Side-chain replacements in a minibinder against WhiE protein I

The site on bacterial WhiE protein I posed a problem of mixed chemistry. Nonpolar and aromatic side chains lay beside a loop with polar backbone groups, and charged residues bordered both. An 82-residue minibinder met this surface mainly with its first strand and first helix. All structures and binding outcomes described here were computed predictions, not measurements.

Target sequence: MSVSEVETPGGGLRILFFARVAEGGEADFLAAYERIRHKVAQAPGHVLDQLCQSPVDPREWLITSEWETPAHYQTWANGHRFSELSDPIVETTVSREHRPYLVRRSTT

Starting binder sequence: GLEVFPFIVDDKEDFRFKYSLLQVLAIYYEENLPPGEEVVVRIVRAETGEVLGRLHAANGEAEITRSPSADRLPDAFERRRR

Predicted starting complex, target first:
Amino acid sequence: MSVSEVETPGGGLRILFFARVAEGGEADFLAAYERIRHKVAQAPGHVLDQLCQSPVDPREWLITSEWETPAHYQTWANGHRFSELSDPIVETTVSREHRPYLVRRSTT
Amino acid sequence: GLEVFPFIVDDKEDFRFKYSLLQVLAIYYEENLPPGEEVVVRIVRAETGEVLGRLHAANGEAEITRSPSADRLPDAFERRRR
Repeated sequence: MSVSEVETPGGGLRILFFARVAEGGEADFLAAYERIRHKVAQAPGHVLDQLCQSPVDPREWLITSEWETPAHYQTWANGHRFSELSDPIVETTVSREHRPYLVRRSTT
Repeated sequence: GLEVFPFIVDDKEDFRFKYSLLQVLAIYYEENLPPGEEVVVRIVRAETGEVLGRLHAANGEAEITRSPSADRLPDAFERRRR
């Protein structure tokens, strides 16, 4: 069995998206996420996307995504109105926050 | 220099995210932009093209400017009320 460690030259980009889903909005939120994930899955430099839910507060959700570099994210995002991606999520949530990070170390 | 297409935003939430991303990019380009290369990244308002935020990186340094006009963007709910 081999253990793979990846060190990203120049630093990867990790984006955390925290959302509080509106009461009764879970199914629509999940549908919106599915559409967004399919749009981004083929983008050059996209590493992973994970949808997470808090077990102690089930309306609290986290989407985490990683890109090989911030430049890959810029290329994918270029020229797009961000609202075209975000509006379906905004419609199903009562609060939202993005936090971007540089990835300094990774182990896989 | 390298010219990067702008981030295009419609509301304060989108701007807040893209501005935080300029802060991350500033550090990234300070660490990784080759000598002699230059990058400009802008955040623009979708309807007008008005520059709301700007990153300039060169020679191991980066600076960001923020326009007060960003404060006049609508909230996401305001933009979507119909």

Each trial altered the running best, initially the starting binder, and was compared with it.

Trial 1. V41->A was predicted to render the binder less potent. Both side chains, on the second strand, only grazed target Q74, so direct contact did not explain the result. Binder F7 lost target Y73, and binder I8 lost its backbone hydrogen bond with target F82, suggesting that alanine supported the first strand less well.

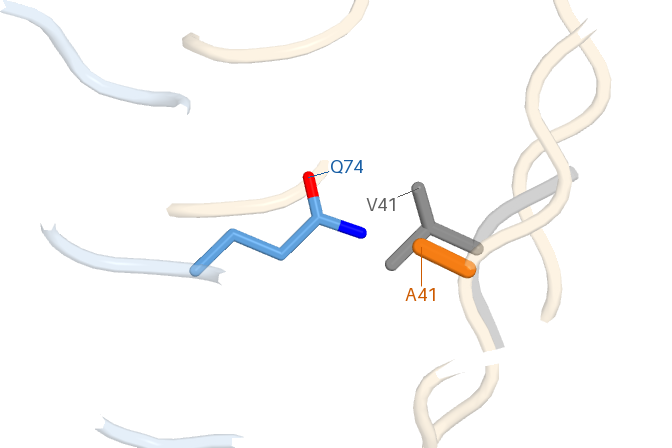
V41->A is shown near target Q74, with the old side chain gray, the new one orange and target residues blue. Here and below, any dashes link polar atoms that lie close in one sampled model; the text goes by what most predictions agree on, which may be fewer bonds.

Trial 2. Bearing F7->V, the binder was modelled to bind far less strongly. The first-strand phenylalanine had rested against target Y73, Q74 and A77, whereas valine merely brushed target N78. Neighbouring I8 also lost its backbone bond with target F82. The large ring probably both covered the target helix and held the strand in place.

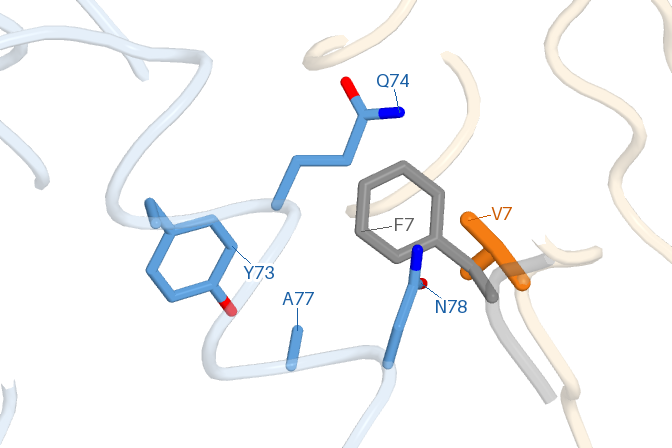
F7->V is shown with target Y73, Q74, A77 and N78.

Trial 3. For the K18->F variant, predicted binding improved. This first-helix position gave up a hydrogen bond to target Y73 but kept its packing against target F82, while binder P6 gained a backbone bond with target G79. A phenyl ring plausibly suited these aromatic surroundings better than a charged amine. The variant became the running best.

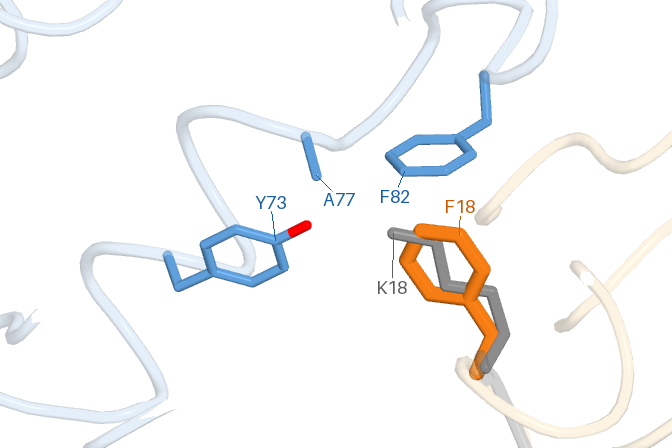
K18->F is shown with target Y73, A77 and F82.

Trial 4. When the binder took on D14->G, its computed engagement with the target was impaired. Aspartate in the first helix had lain against target F82, which glycine scarcely reached, and the bond between binder P6 and target G79 disappeared. Glycine may have cost both contact surface and helix stability.

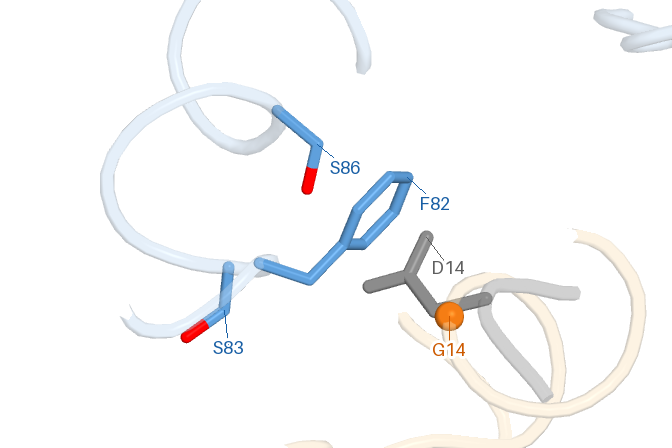
D14->G is shown with target F82, S83 and S86.

Trial 5. I8->G left the binder less potent in the prediction. Isoleucine on the first strand had packed along target G79, H80 and R81 and shared a backbone hydrogen bond with target F82. Glycine kept only a faint contact with that phenylalanine. The loss of a main-chain bond suggested that the side chain had helped position the strand.

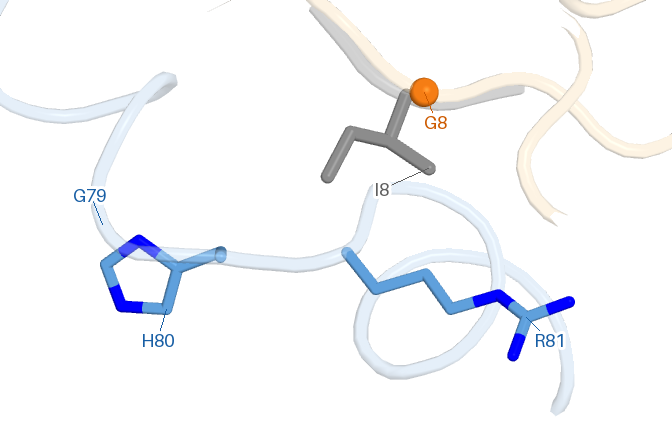
I8->G is shown with target G79, H80 and R81.

Trial 6. With D10->E, the binder was expected to bind less strongly. Glutamate at this loop position preserved the salt bridge to target R81 and the hydrogen bond to target S83, but no longer packed against either. Binder A46 also lost that arginine. The shorter acid apparently allowed a closer fit.

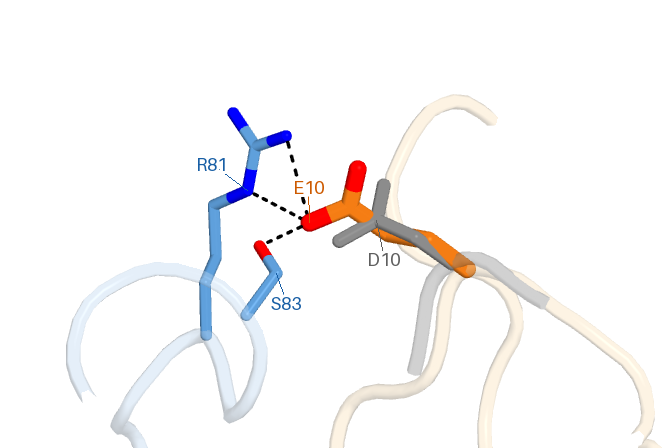
D10->E is shown with target R81 and S83.

Trial 7. For the I8->L/F18->W/L25->V variant, modelled binding deteriorated sharply. Leucine at binder position 8 held none of the contacts isoleucine had made with the target loop. In the first helix, tryptophan moved from target F82 to Y73 and A77, and valine kept target P70 but lost Q74. All three replacements stayed hydrophobic, so shape probably mattered, although their effects could not be separated.

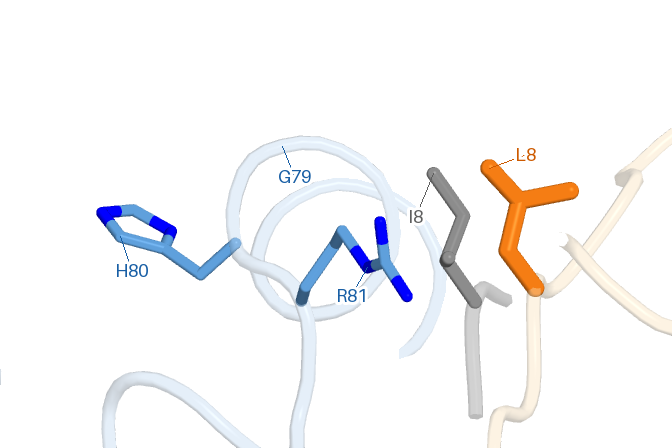
I8->L is shown with target G79, H80 and R81.

Trial 8. Once the binder carried E3->Q/S69->A/A76->V, its predicted engagement was enhanced. Positions 3, in the first strand, and 69, in the second helix, had no stable target contact before or after. Valine in the third helix grazed target V90 as well as R96, which alanine had also brushed. Binder F17 gained target R99, and binder L21 gained target P100. These small shifts did not clearly explain the gain, and all three replacements were carried forward together.

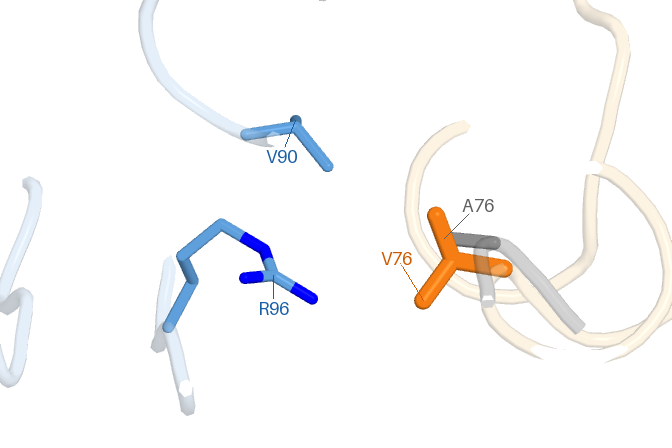
A76->V is shown with target V90 and R96.

Trial 9. D10->P/E31->I/A46->L lowered the binder's computed potency. Proline exchanged the salt bridge to target R81 and the hydrogen bond to target S83 for packing on target L85. Isoleucine in the first helix gave up the salt bridge to target R104, and leucine in a binder loop lost alanine's contact with target R81. Removing two acids that paired with arginines was a plausible cause, though not an isolated one.

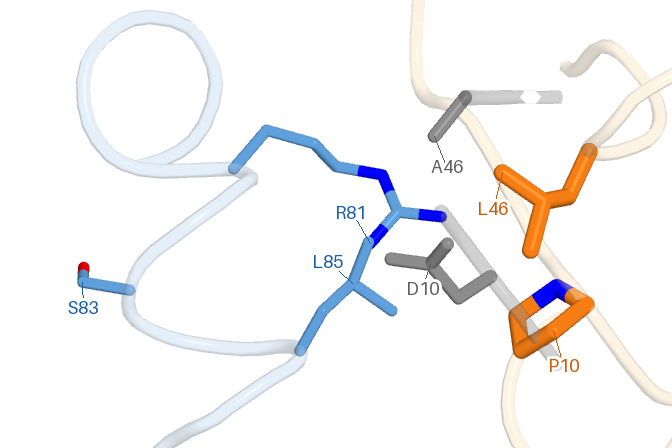
D10->P and A46->L are shown with target R81, S83 and L85.

Trial 10. Bearing P6->N, the binder was predicted to bind more strongly. This first-strand position kept its backbone bond with target G79 and added a hydrogen bond from its main chain to target N78. Binder Y29 also gained packing against target Q74. Removing the constraint of the proline ring may have let the strand settle along the target loop. This variant became the running best.

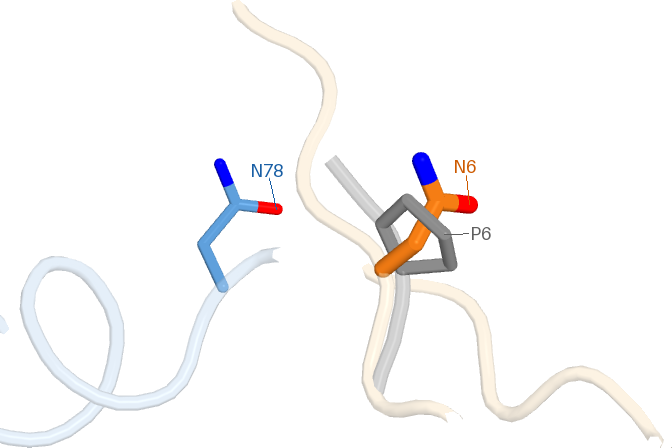
P6->N is shown with target N78.

Trial 11. For the F17->E/V24->F/R80->H variant, computed binding fell steeply. Binder F17, in the first helix, had contacted target I15, Y73, H98, R99 and P100, whereas glutamate made only a hydrogen bond to the backbone of target H98. Phenylalanine at position 24 traded target P70 for L13, and histidine in the third helix added contact with target D87. Placing a charge on a largely nonpolar patch seemed the likeliest cause, but was not tested alone.

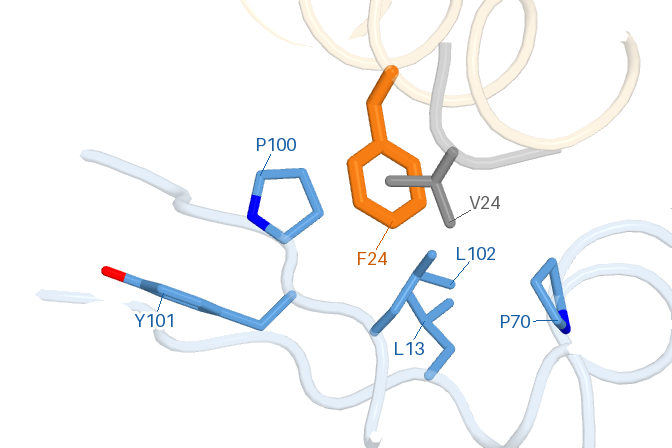
V24->F is shown with target L13, P70, P100, Y101 and L102.

Trial 12. When the binder took on F5->I/E13->G/N32->L, its expected engagement was impaired. Isoleucine on the first strand retained target Q74 and N78. In the first helix, glycine lost both packing and a salt bridge with target R96, while leucine brushed target G10, where asparagine had made no lasting contact. Position 13 showed the clearest loss, but the blame could not be assigned to it alone.

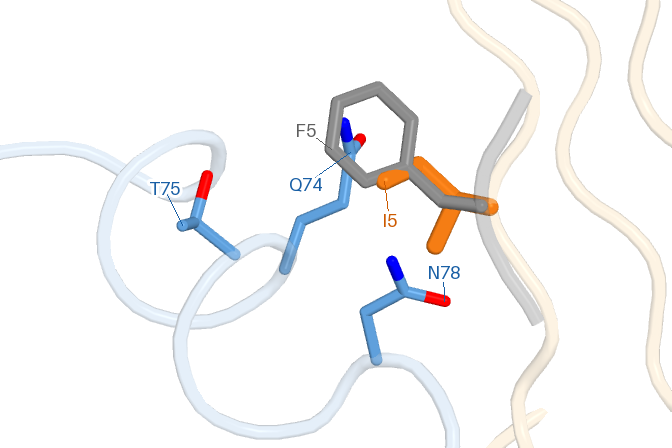
F5->I is shown with target Q74, T75 and N78.

Trial 13. Y29->S was modelled to render the binder less potent. The first-helix tyrosine had packed against target A71 and Q74 and hydrogen-bonded to the latter, while serine made no persistent contact. Binder F17 and V24 also lost some partners. A hydroxyl evidently did little here without the ring that gave it reach and packing surface.

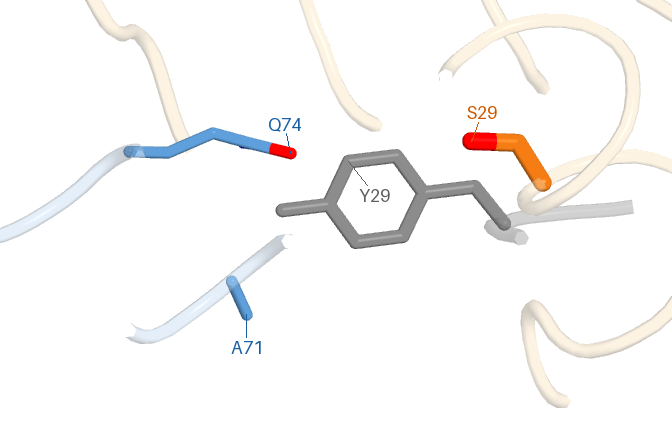
Y29->S is shown with target A71 and Q74.

Trial 14. Bearing E13->W/N32->A/R80->L, the binder was predicted to bind much less strongly. Tryptophan reached target F82, S86 and H98 but abandoned the salt bridge to target R96. Alanine met target P9, and leucine lost arginine's packing on target V90 and E91. Binder D10 also lost its salt bridge to target R81 and lay near the like-charged target D87. Across these replacements, the new packing apparently failed to offset disrupted charge pairing.

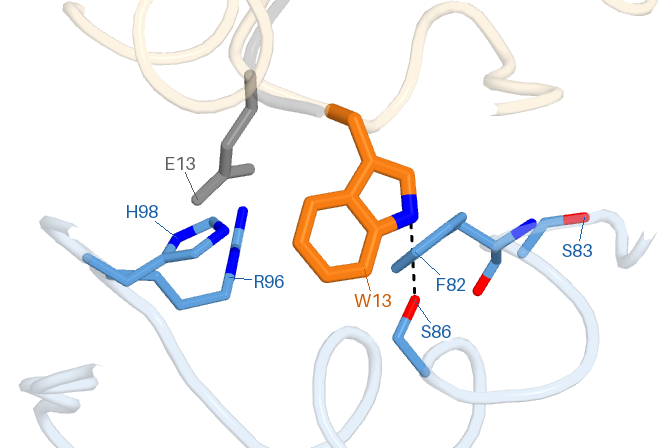
E13->W is shown with target F82, S83, S86, R96 and H98.

Trial 15. For the N6->Q/L25->Y/V76->E variant, predicted binding deteriorated. Glutamine kept both main-chain bonds at position 6, and tyrosine added hydrogen bonds to the backbone of target P70 and Q74. Glutamate at position 76 paired with target R96, as did binder D11 and D14, while binder E13 lost that salt bridge and binder F17 lost target Y73 and R99. The added polar bonds may have come at the expense of packing, but the cause remained uncertain.

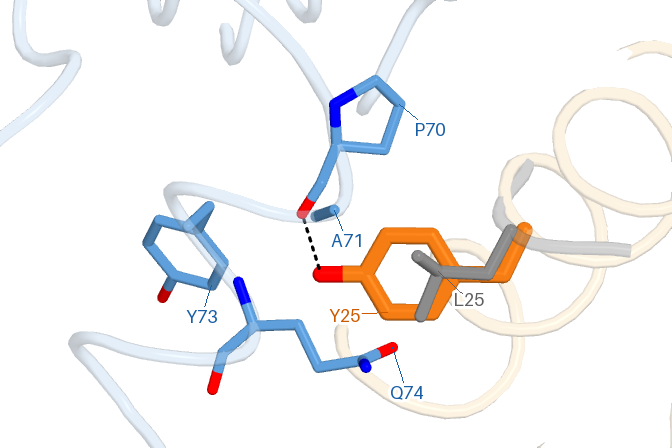
L25->Y is shown with target P70, A71, Y73 and Q74.

Trial 16. When the binder took on I8->H/D14->Q/V41->N, its modelled engagement was roughly preserved. Histidine lost target R81 but kept target G79, H80 and the backbone bond with F82. Glutamine stayed against target F82 and added a hydrogen bond to S83, and asparagine hydrogen-bonded to target Q74. These positions thus appeared to tolerate polar side chains, at least in combination. The running best was unchanged.

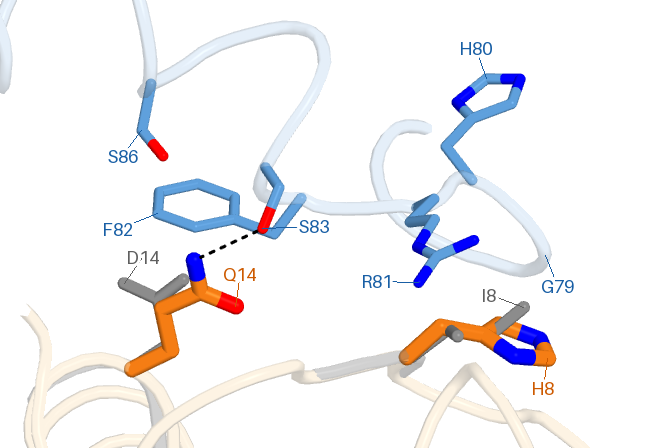
I8->H and D14->Q are shown with target G79, H80, R81, F82, S83 and S86.

Trial 17. E13->D left the binder about equally potent in the prediction. Aspartate kept the salt bridge to target R96 but not the packing against it, suggesting that charge mattered more than length here. The replacement was not retained.

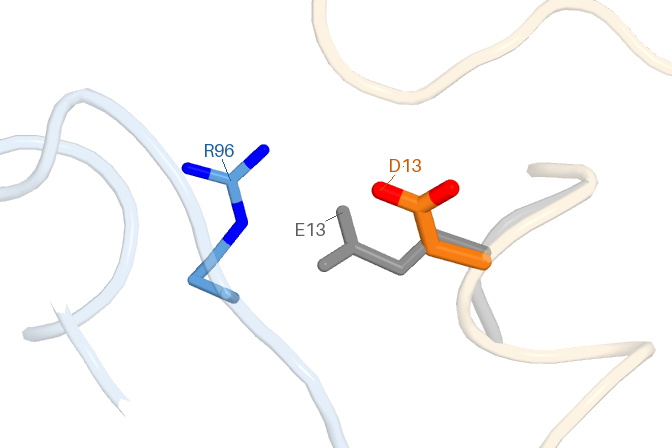
E13->D is shown with target R96.

The best design overall came from trial 10 and carried E3->Q/P6->N/K18->F/S69->A/A76->V. It was predicted to bind far better than the starting binder, with a confidently modelled interface.

Final binder sequence: GLQVFNFIVDDKEDFRFFYSLLQVLAIYYEENLPPGEEVVVRIVRAETGEVLGRLHAANGEAEITRSPAADRLPDVFERRRR

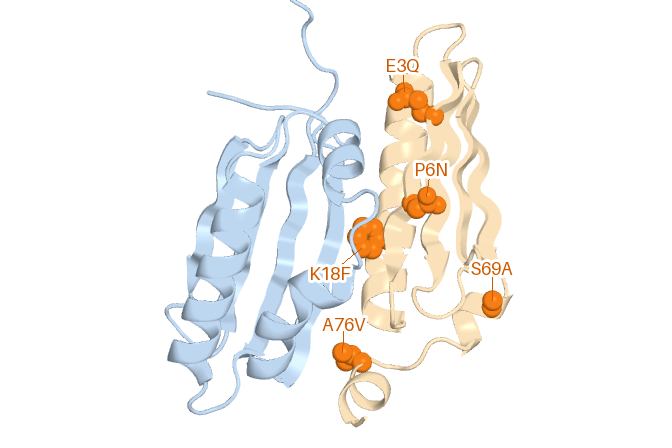
The final complex is shown with the target pale blue, the binder pale orange and the side chains that differ from the start as orange spheres.

The predictions favored a first strand held closely along target N78 to F82 by main-chain hydrogen bonds. On the binder, this meant asparagine rather than proline at position 6, a large ring at 7, and a side chain at 8 that preserved the backbone pairing, as isoleucine and histidine did. They also favored a mostly nonpolar face on the first helix, with F18 against target F82 and Y29 reaching target A71 and Q74. Binder F17, L21, V24 and L25 covered the patch around target P70, Y73 and P100, although none was varied alone.

At the margins, the predictions favored acids facing target arginines: aspartate specifically at binder position 10 for R81, either acid at 13 for R96 and, less certainly, glutamate at 31 for R104. They disfavored glycine at binder positions 8 and 14, small side chains at 7, 29 and 41, and probably a charge at 17. Extra hydrogen bonds or hydrophobic bulk brought no predicted benefit when established packing or charge pairs were lost along the way.